A phenylalanine on a beta strand is the landmark of this site on dynein light chain from Panagrolaimus sp. JU765. A 77-residue minibinder reaches its ring from both a strand and a helix, while pairing its own backbone with the target's.

Target sequence: MSSPKTGKPMLRKSLNLSEDVTKAALELVGKAVDGRRNYVDMAEFIKKTFDTKFGGVWAVFVCKNGGSYVPNDKGEVVVDLDDLMFTIIKCRDAR

Starting binder: DPVLVFSFNNSGRVTKEDFELVKRTAFEALRNLFKDDPEKLRKLERAVSRIFEEAAREGKPIKIDIQELLDRLAAAQ

Modelled complex:
Amino acid sequence: MSSPKTGKPMLRKSLNLSEDVTKAALELVGKAVDGRRNYVDMAEFIKKTFDTKFGGVWAVFVCKNGGSYVPNDKGEVVVDLDDLMFTIIKCRDAR
Amino acid sequence: DPVLVFSFNNSGRVTKEDFELVKRTAFEALRNLFKDDPEKLRKLERAVSRIFEEAAREGKPIKIDIQELLDRLAAAQ
Repeated sequence: MSSPKTGKPMLRKSLNLSEDVTKAALELVGKAVDGRRNYVDMAEFIKKTFDTKFGGVWAVFVCKNGGSYVPNDKGEVVVDLDDLMFTIIKCRDAR
Repeated sequence: DPVLVFSFNNSGRVTKEDFELVKRTAFEALRNLFKDDPEKLRKLERAVSRIFEEAAREGKPIKIDIQELLDRLAAAQ
């Protein structure tokens, strides 16, 4: 049986986030790519799942051939998959 | 070809600080990806800025694909 070629998600960076969040990022990036062909849909899937699972407000960037530009004092996890870089940022809850 | 895509929900639950964080991150990514083409960068910054302003005003999710913006800008010339 032939499957689409997809590498393994690899952690590039995790700052100011728990191990549970970091592990979820790796798992969810793989899931997002496996079921989707549109990069915006991948980002939205990850964002909505993180909002639900961990609460708060999350922002997700998907980038090729780029870097991360998030300040070091923020919650951030960066996952590489093939030539894509996923940046997942924890925003503060609104009150 | 550069790819930059992001998804962010600002529907009344984000603070001003969170909104600015996401905006700053997006513009810094744009500047890095398009540093060698200042005219294209300027056009993209204007387009993305309008999207952020509209989302702030209307409380809409932001979903941006830079390649789609580039395609629209090229078609409009």

All structures and binding effects here are model predictions, and experiments might disagree. Each step makes replacements in the current lead, the best binder so far. Residues belong to the binder unless marked as the target's.

## Step 1: N9->E and A26->Q

Strand residue N9 touches target K47, and helix residue A26 meets that landmark, target F61. What do N9->E and A26->Q do?

Prediction: The ranking hardly moves, so the starting design stays. Both contacts persist. E9 also lies near the negative target D51, which may offset any attraction to the lysine.

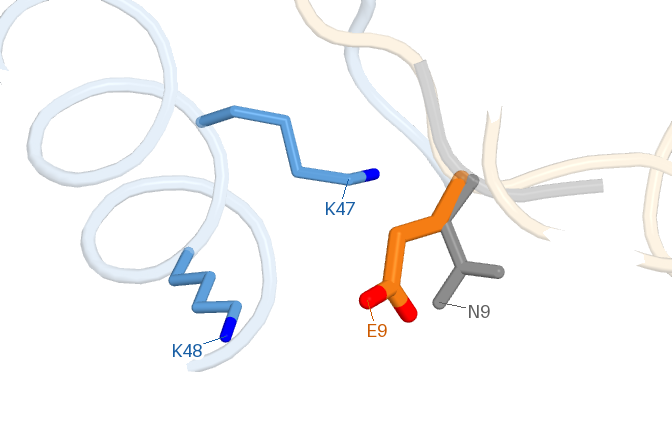
N9->E beside target K47 and K48, with the old side chain gray, the new one orange and target residues blue. Dashes in these pictures mark polar contacts in a single prediction; only those that persist from model to model count as bonds in the text.

## Step 2: L4->F and L33->V

On the strand, L4 grazes target F61 and V62; on the helix, L33 rests against target C63. How do L4->F and L33->V fare?

Prediction: About level, and neither is kept. F4 settles against target F61 and C63 while V33 largely withdraws, so gain and loss may cancel.

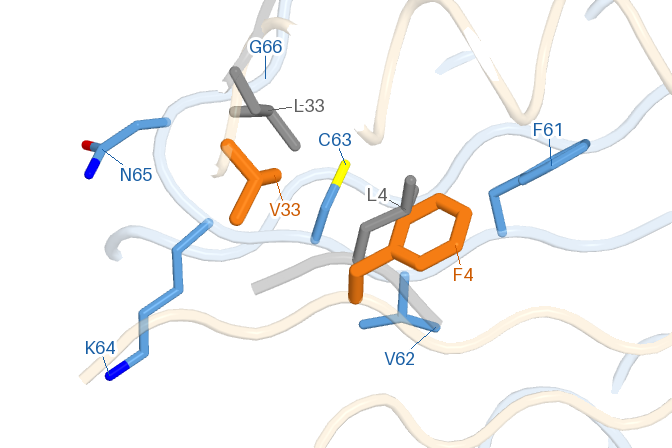
L4->F and L33->V along target F61 through G66.

## Step 3: F6->V and T25->V

Strand residue F6 and helix residue T25 both lean on target F61. What follows from F6->V and T25->V?

Prediction: The design ranks higher and becomes the current lead. Both valines retain contact with the ring. Trading threonine's hydroxyl for a methyl plausibly suits this nonpolar surface, though either replacement could be responsible.

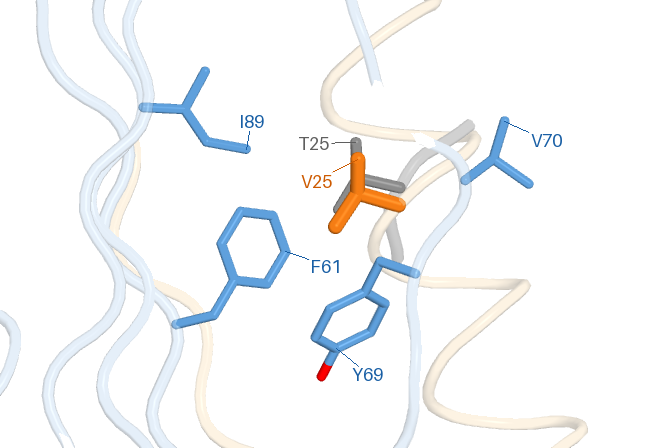
T25->V near target F61, Y69, V70 and I89.

## Step 4: D18->Y and V25->D

Helix residue D18 forms a salt bridge with target K74, touches target C91 and hydrogen-bonds to the backbone of target R92. V25 contacts target F61. What about D18->Y and V25->D?

Prediction: The pair ranks far worse and is dropped. Y18 stays in contact but loses the polar bonds, and loop residue R13 releases target D93 and A94. D25 puts charge against a nonpolar ring, probably a further cost.

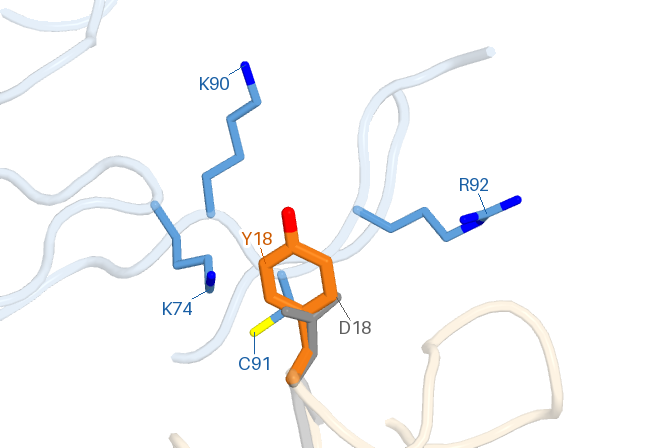
D18->Y among target K74, C91 and R92.

## Step 5: D18->I and A26->D

D18 bonds to target K74 and R92, while A26 now only brushes target F61. Where do D18->I and A26->D land?

Prediction: Far lower, and both are discarded. The binder cannot be placed reliably, leaving its new contacts unknown. Isoleucine's inability to make aspartate's polar bonds is one possible cause.

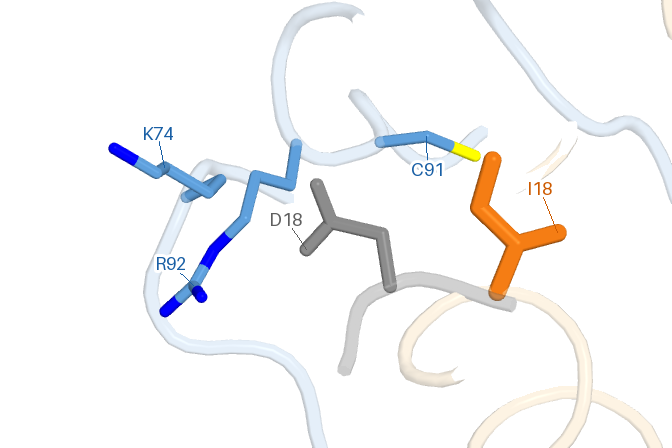
D18->I with target K74, C91 and R92.

## Step 6: F8->Y and D65->E

Strand residue F8 sits against target V57, A59 and C91. D65, on the second strand, touches target V40. Do F8->Y and D65->E matter?

Prediction: They are computed to be unfavorable, so the current lead stands. Both keep their neighbors, but R13 loses its bonds to target D93 and A94. Tyrosine's hydroxyl may suit the nonpolar patch poorly.

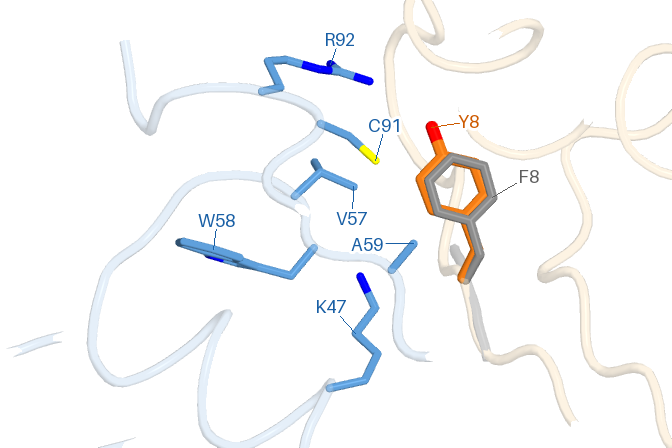
F8->Y beside target V57, A59 and C91.

## Step 7: V5->S and S7->Q

V5 touches target Y39 and V40, S7 touches target A43, and their backbones pair with the target strand. What comes of V5->S and S7->Q?

Prediction: Little changes in rank, and neither carries forward. S5 gives up target V40 as Q7 reaches target E44 and K47. The backbone pairing survives, which may explain the tolerance.

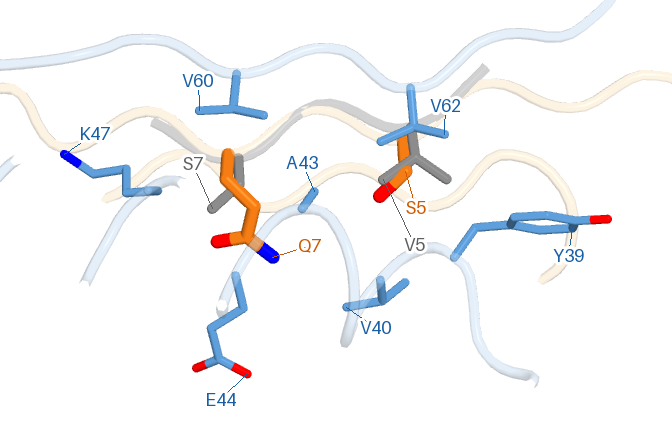
V5->S and S7->Q facing target Y39, V40, A43, E44 and K47.

## Step 8: V5->I and F8->W

V5 lies against target Y39 and V40, and F8 against target V57, A59 and C91. How do the larger V5->I and F8->W compare?

Prediction: They roughly tie with the current lead, which stays. I5 adds target V62, and W8 keeps the old ring's partners. Extra bulk seems accommodated without reward.

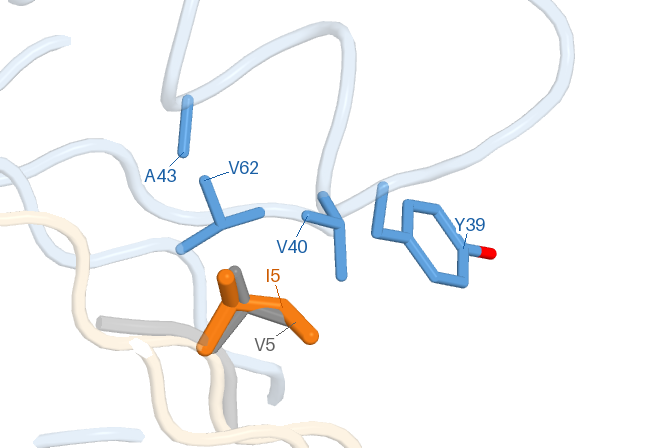
V5->I near target Y39, V40 and V62.

## Step 9: V5->A and E28->Q

V5 contacts target Y39 and V40, while helix residue E28 skims target Y69. What happens with V5->A and E28->Q?

Prediction: This version is predicted to bind more tightly and becomes the current lead. A5 preserves valine's partners, and Q28 rests on target Y69. A neutral amide may sit more comfortably against that ring, although the two effects cannot be separated.

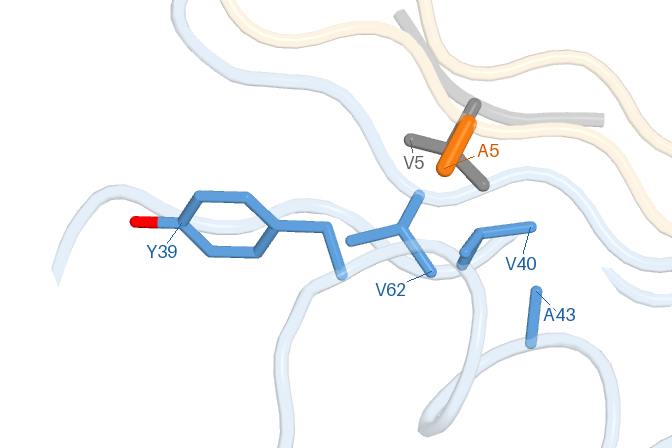
V5->A beside target Y39, V40 and V62.

## Step 10: S7->A and V14->H

S7 meets target A43 and E44, and loop residue V14 leans on target V57. How do S7->A and V14->H rank?

Prediction: Lower, so the pair is set aside. A7 keeps serine's contacts, but H14 leaves target V57, and R13 and D18 lose hydrogen bonds to the target backbone. A displaced loop is a plausible cause.

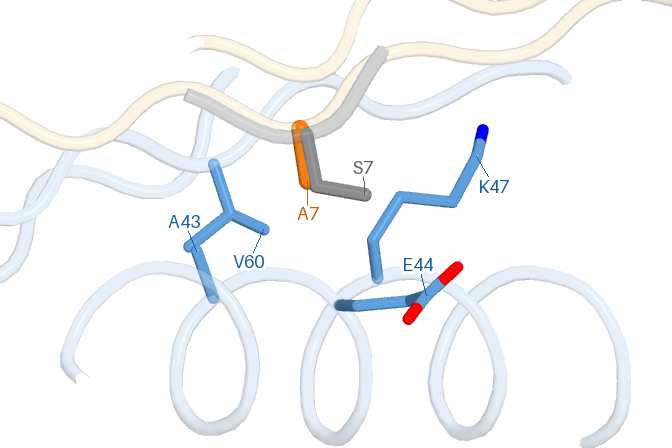
S7->A near target A43, E44, K47 and V60.

## Step 11: V3->I and S7->W

Just before the strand, V3 touches target Y39 and K64; S7 faces target A43 and E44. What do V3->I and S7->W bring?

Prediction: A similar rank, leaving the current lead in place. I3 adds target L84 and W7 spreads along the target helix, but binder K63 loses its salt bridge to target E44, perhaps offsetting the gains.

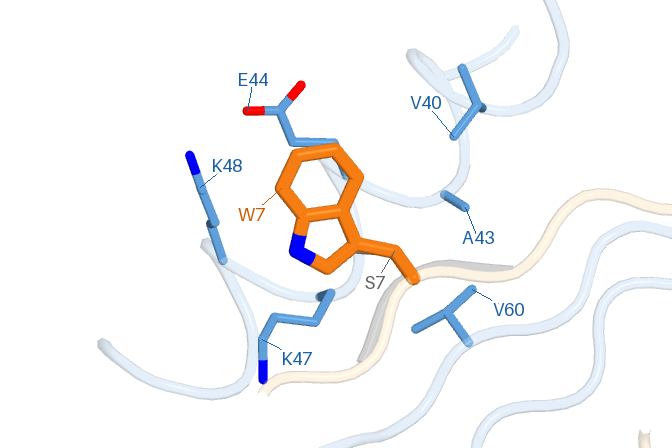
S7->W alongside target V40, A43, E44, K47 and K48.

## Step 12: V25->I and D65->E

V25 rests on target F61, and D65 now just grazes target V40. Do V25->I and D65->E shift the balance?

Prediction: Not appreciably, and neither is retained. I25 adds target Y69, while E65 reaches target Y39 and hydrogen-bonds to the backbone of target V40. The contacts do not explain the lack of benefit.

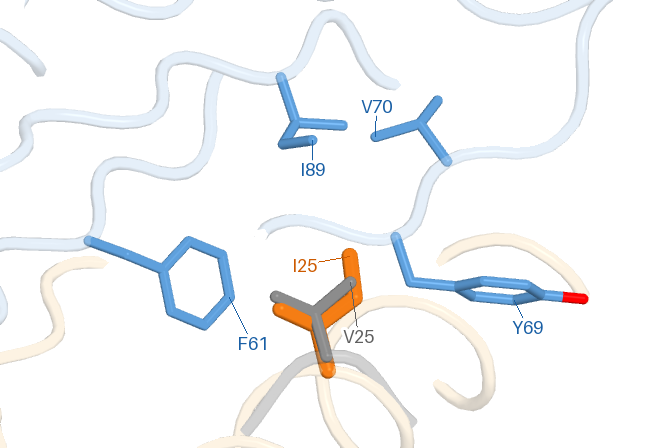
V25->I among target F61, Y69, V70 and I89.

## Step 13: L4->R and E17->I

L4 lightly contacts target F61 through C63. Helix residue E17 forms salt bridges with target K74 and R92. What is the effect of L4->R and E17->I?

Prediction: Binding is expected to be much weaker, and both are rejected. R4 only brushes target C63, I17 has no lasting partner, and V3 and R13 lose backbone bonds. Removing an acid from a basic patch probably hurts, though the arginine may contribute.

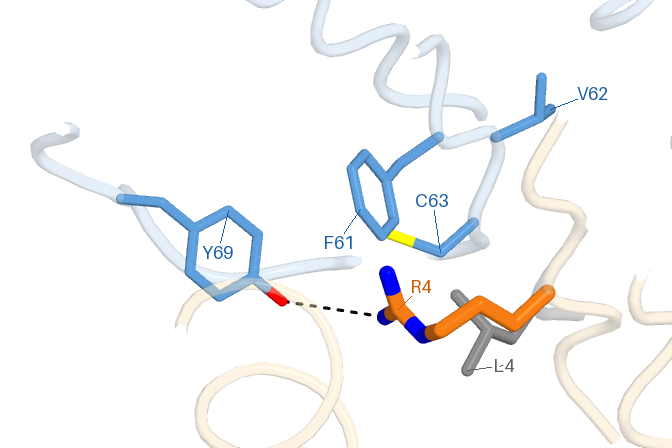
L4->R near target F61, V62, C63 and Y69.

## Step 14: R13->P and V14->K

R13 shares a backbone hydrogen bond with target A94, and V14 touches target V57. How does the design respond to R13->P and V14->K?

Prediction: It ranks worse, and the current lead holds. P13 bonds to target R92 instead, K14 leaves target V57, and D18 loses its bond to the target backbone. Proline's missing amide hydrogen and lysine's charge could each unsettle the loop.

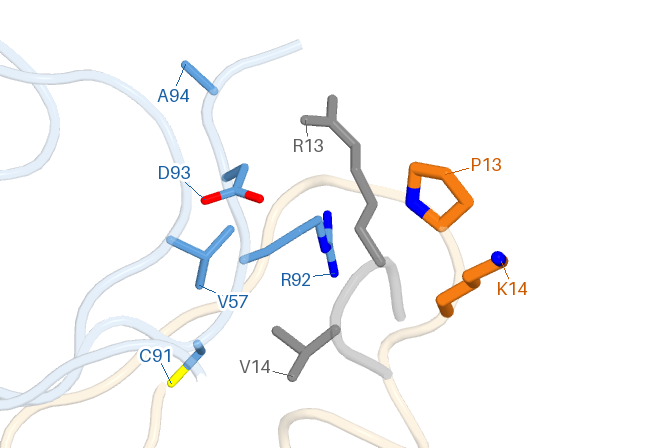
R13->P and V14->K with target V57 and C91 through A94.

## Step 15: V3->N and L4->P

V3 touches target Y39 and pairs its backbone with target K64, while L4 skims the target strand. Where do V3->N and L4->P place the design?

Prediction: It ranks lower, so neither stays. N3 loses the backbone bond, P4 makes only slight contact, and L33 leaves target C63. Proline fits strands poorly and may fray this end.

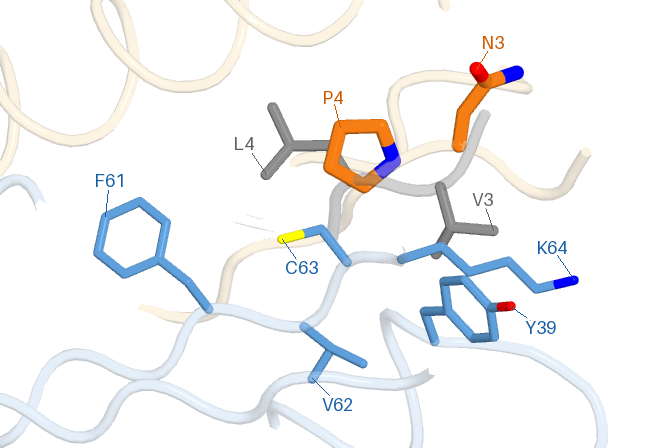
V3->N and L4->P beside target Y39 and F61 through K64.

## Step 16: S7->A and N9->S

S7 contacts target A43 and E44, and N9 lies against target K47. What results from S7->A and N9->S?

Prediction: The pair is computed to be favorable and joins the current lead. A7 now also touches target K47, and S9 hydrogen-bonds to it. Better engagement of that lysine may explain the gain, but neither replacement is tested alone.

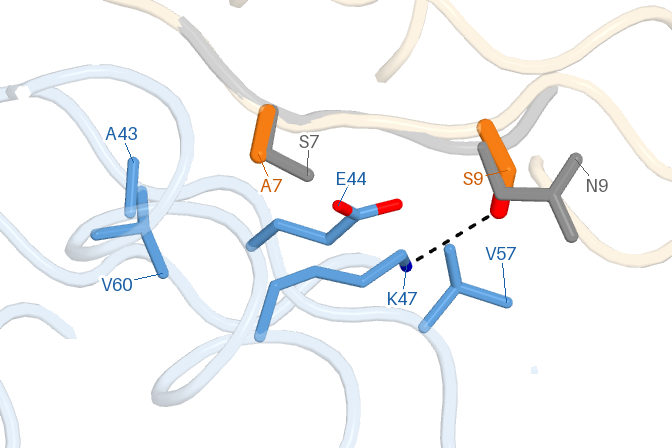
S7->A and N9->S near target A43, E44 and K47.

## Step 17: S9->T and V14->A

S9 hydrogen-bonds to target K47, and V14 nestles against target V57 and C91. How do S9->T and V14->A turn out?

Prediction: They rank far worse and are dropped. T9 loses the hydrogen bond, A14 scarcely reaches the target, and R13 and E17 shed polar contacts. Every pair replacing V14 has ranked lower, suggesting that this valine anchors the loop.

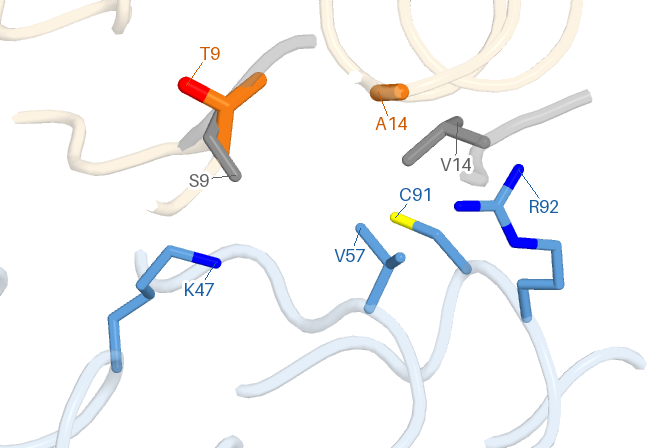
S9->T and V14->A with target K47, V57, C91 and R92.

## What this target wants

The best design comes from step 16 and carries V5->A, F6->V, S7->A, N9->S, T25->V and E28->Q. It ranks far higher than the start, and its interface is predicted with confidence.

Final binder: DPVLAVAFSNSGRVTKEDFELVKRVAFQALRNLFKDDPEKLRKLERAVSRIFEEAAREGKPIKIDIQELLDRLAAAQ

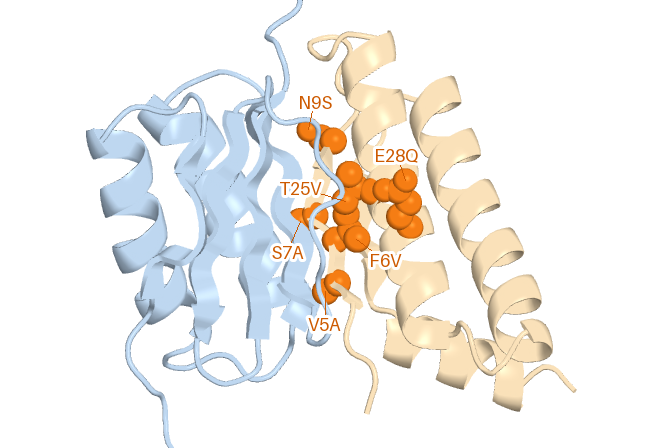
The final complex, with the target pale blue, the binder pale orange and side chains that differ from the start as orange spheres.

The predictions favor a binder whose backbone at positions 3, 5 and 7 pairs with target K64, V62 and V60. Alanine suffices at 5 and 7, and serine at 9 supplies a hydrogen bond to target K47. Valines at 6, 22 and 25 cover target F61, with neutral Q28 against target Y69.

They also favor nonpolar F8 and V14 against target V57 and C91, the backbone of R13 bonded to target A94, and acids at 17 and 18 facing target K74 and R92.

Because replacements come in pairs, individual roles remain inferences. Still, the predictions argue against removing those acids, shrinking V14 or making it polar, placing aspartate beside target F61, and putting proline at 4 or 13.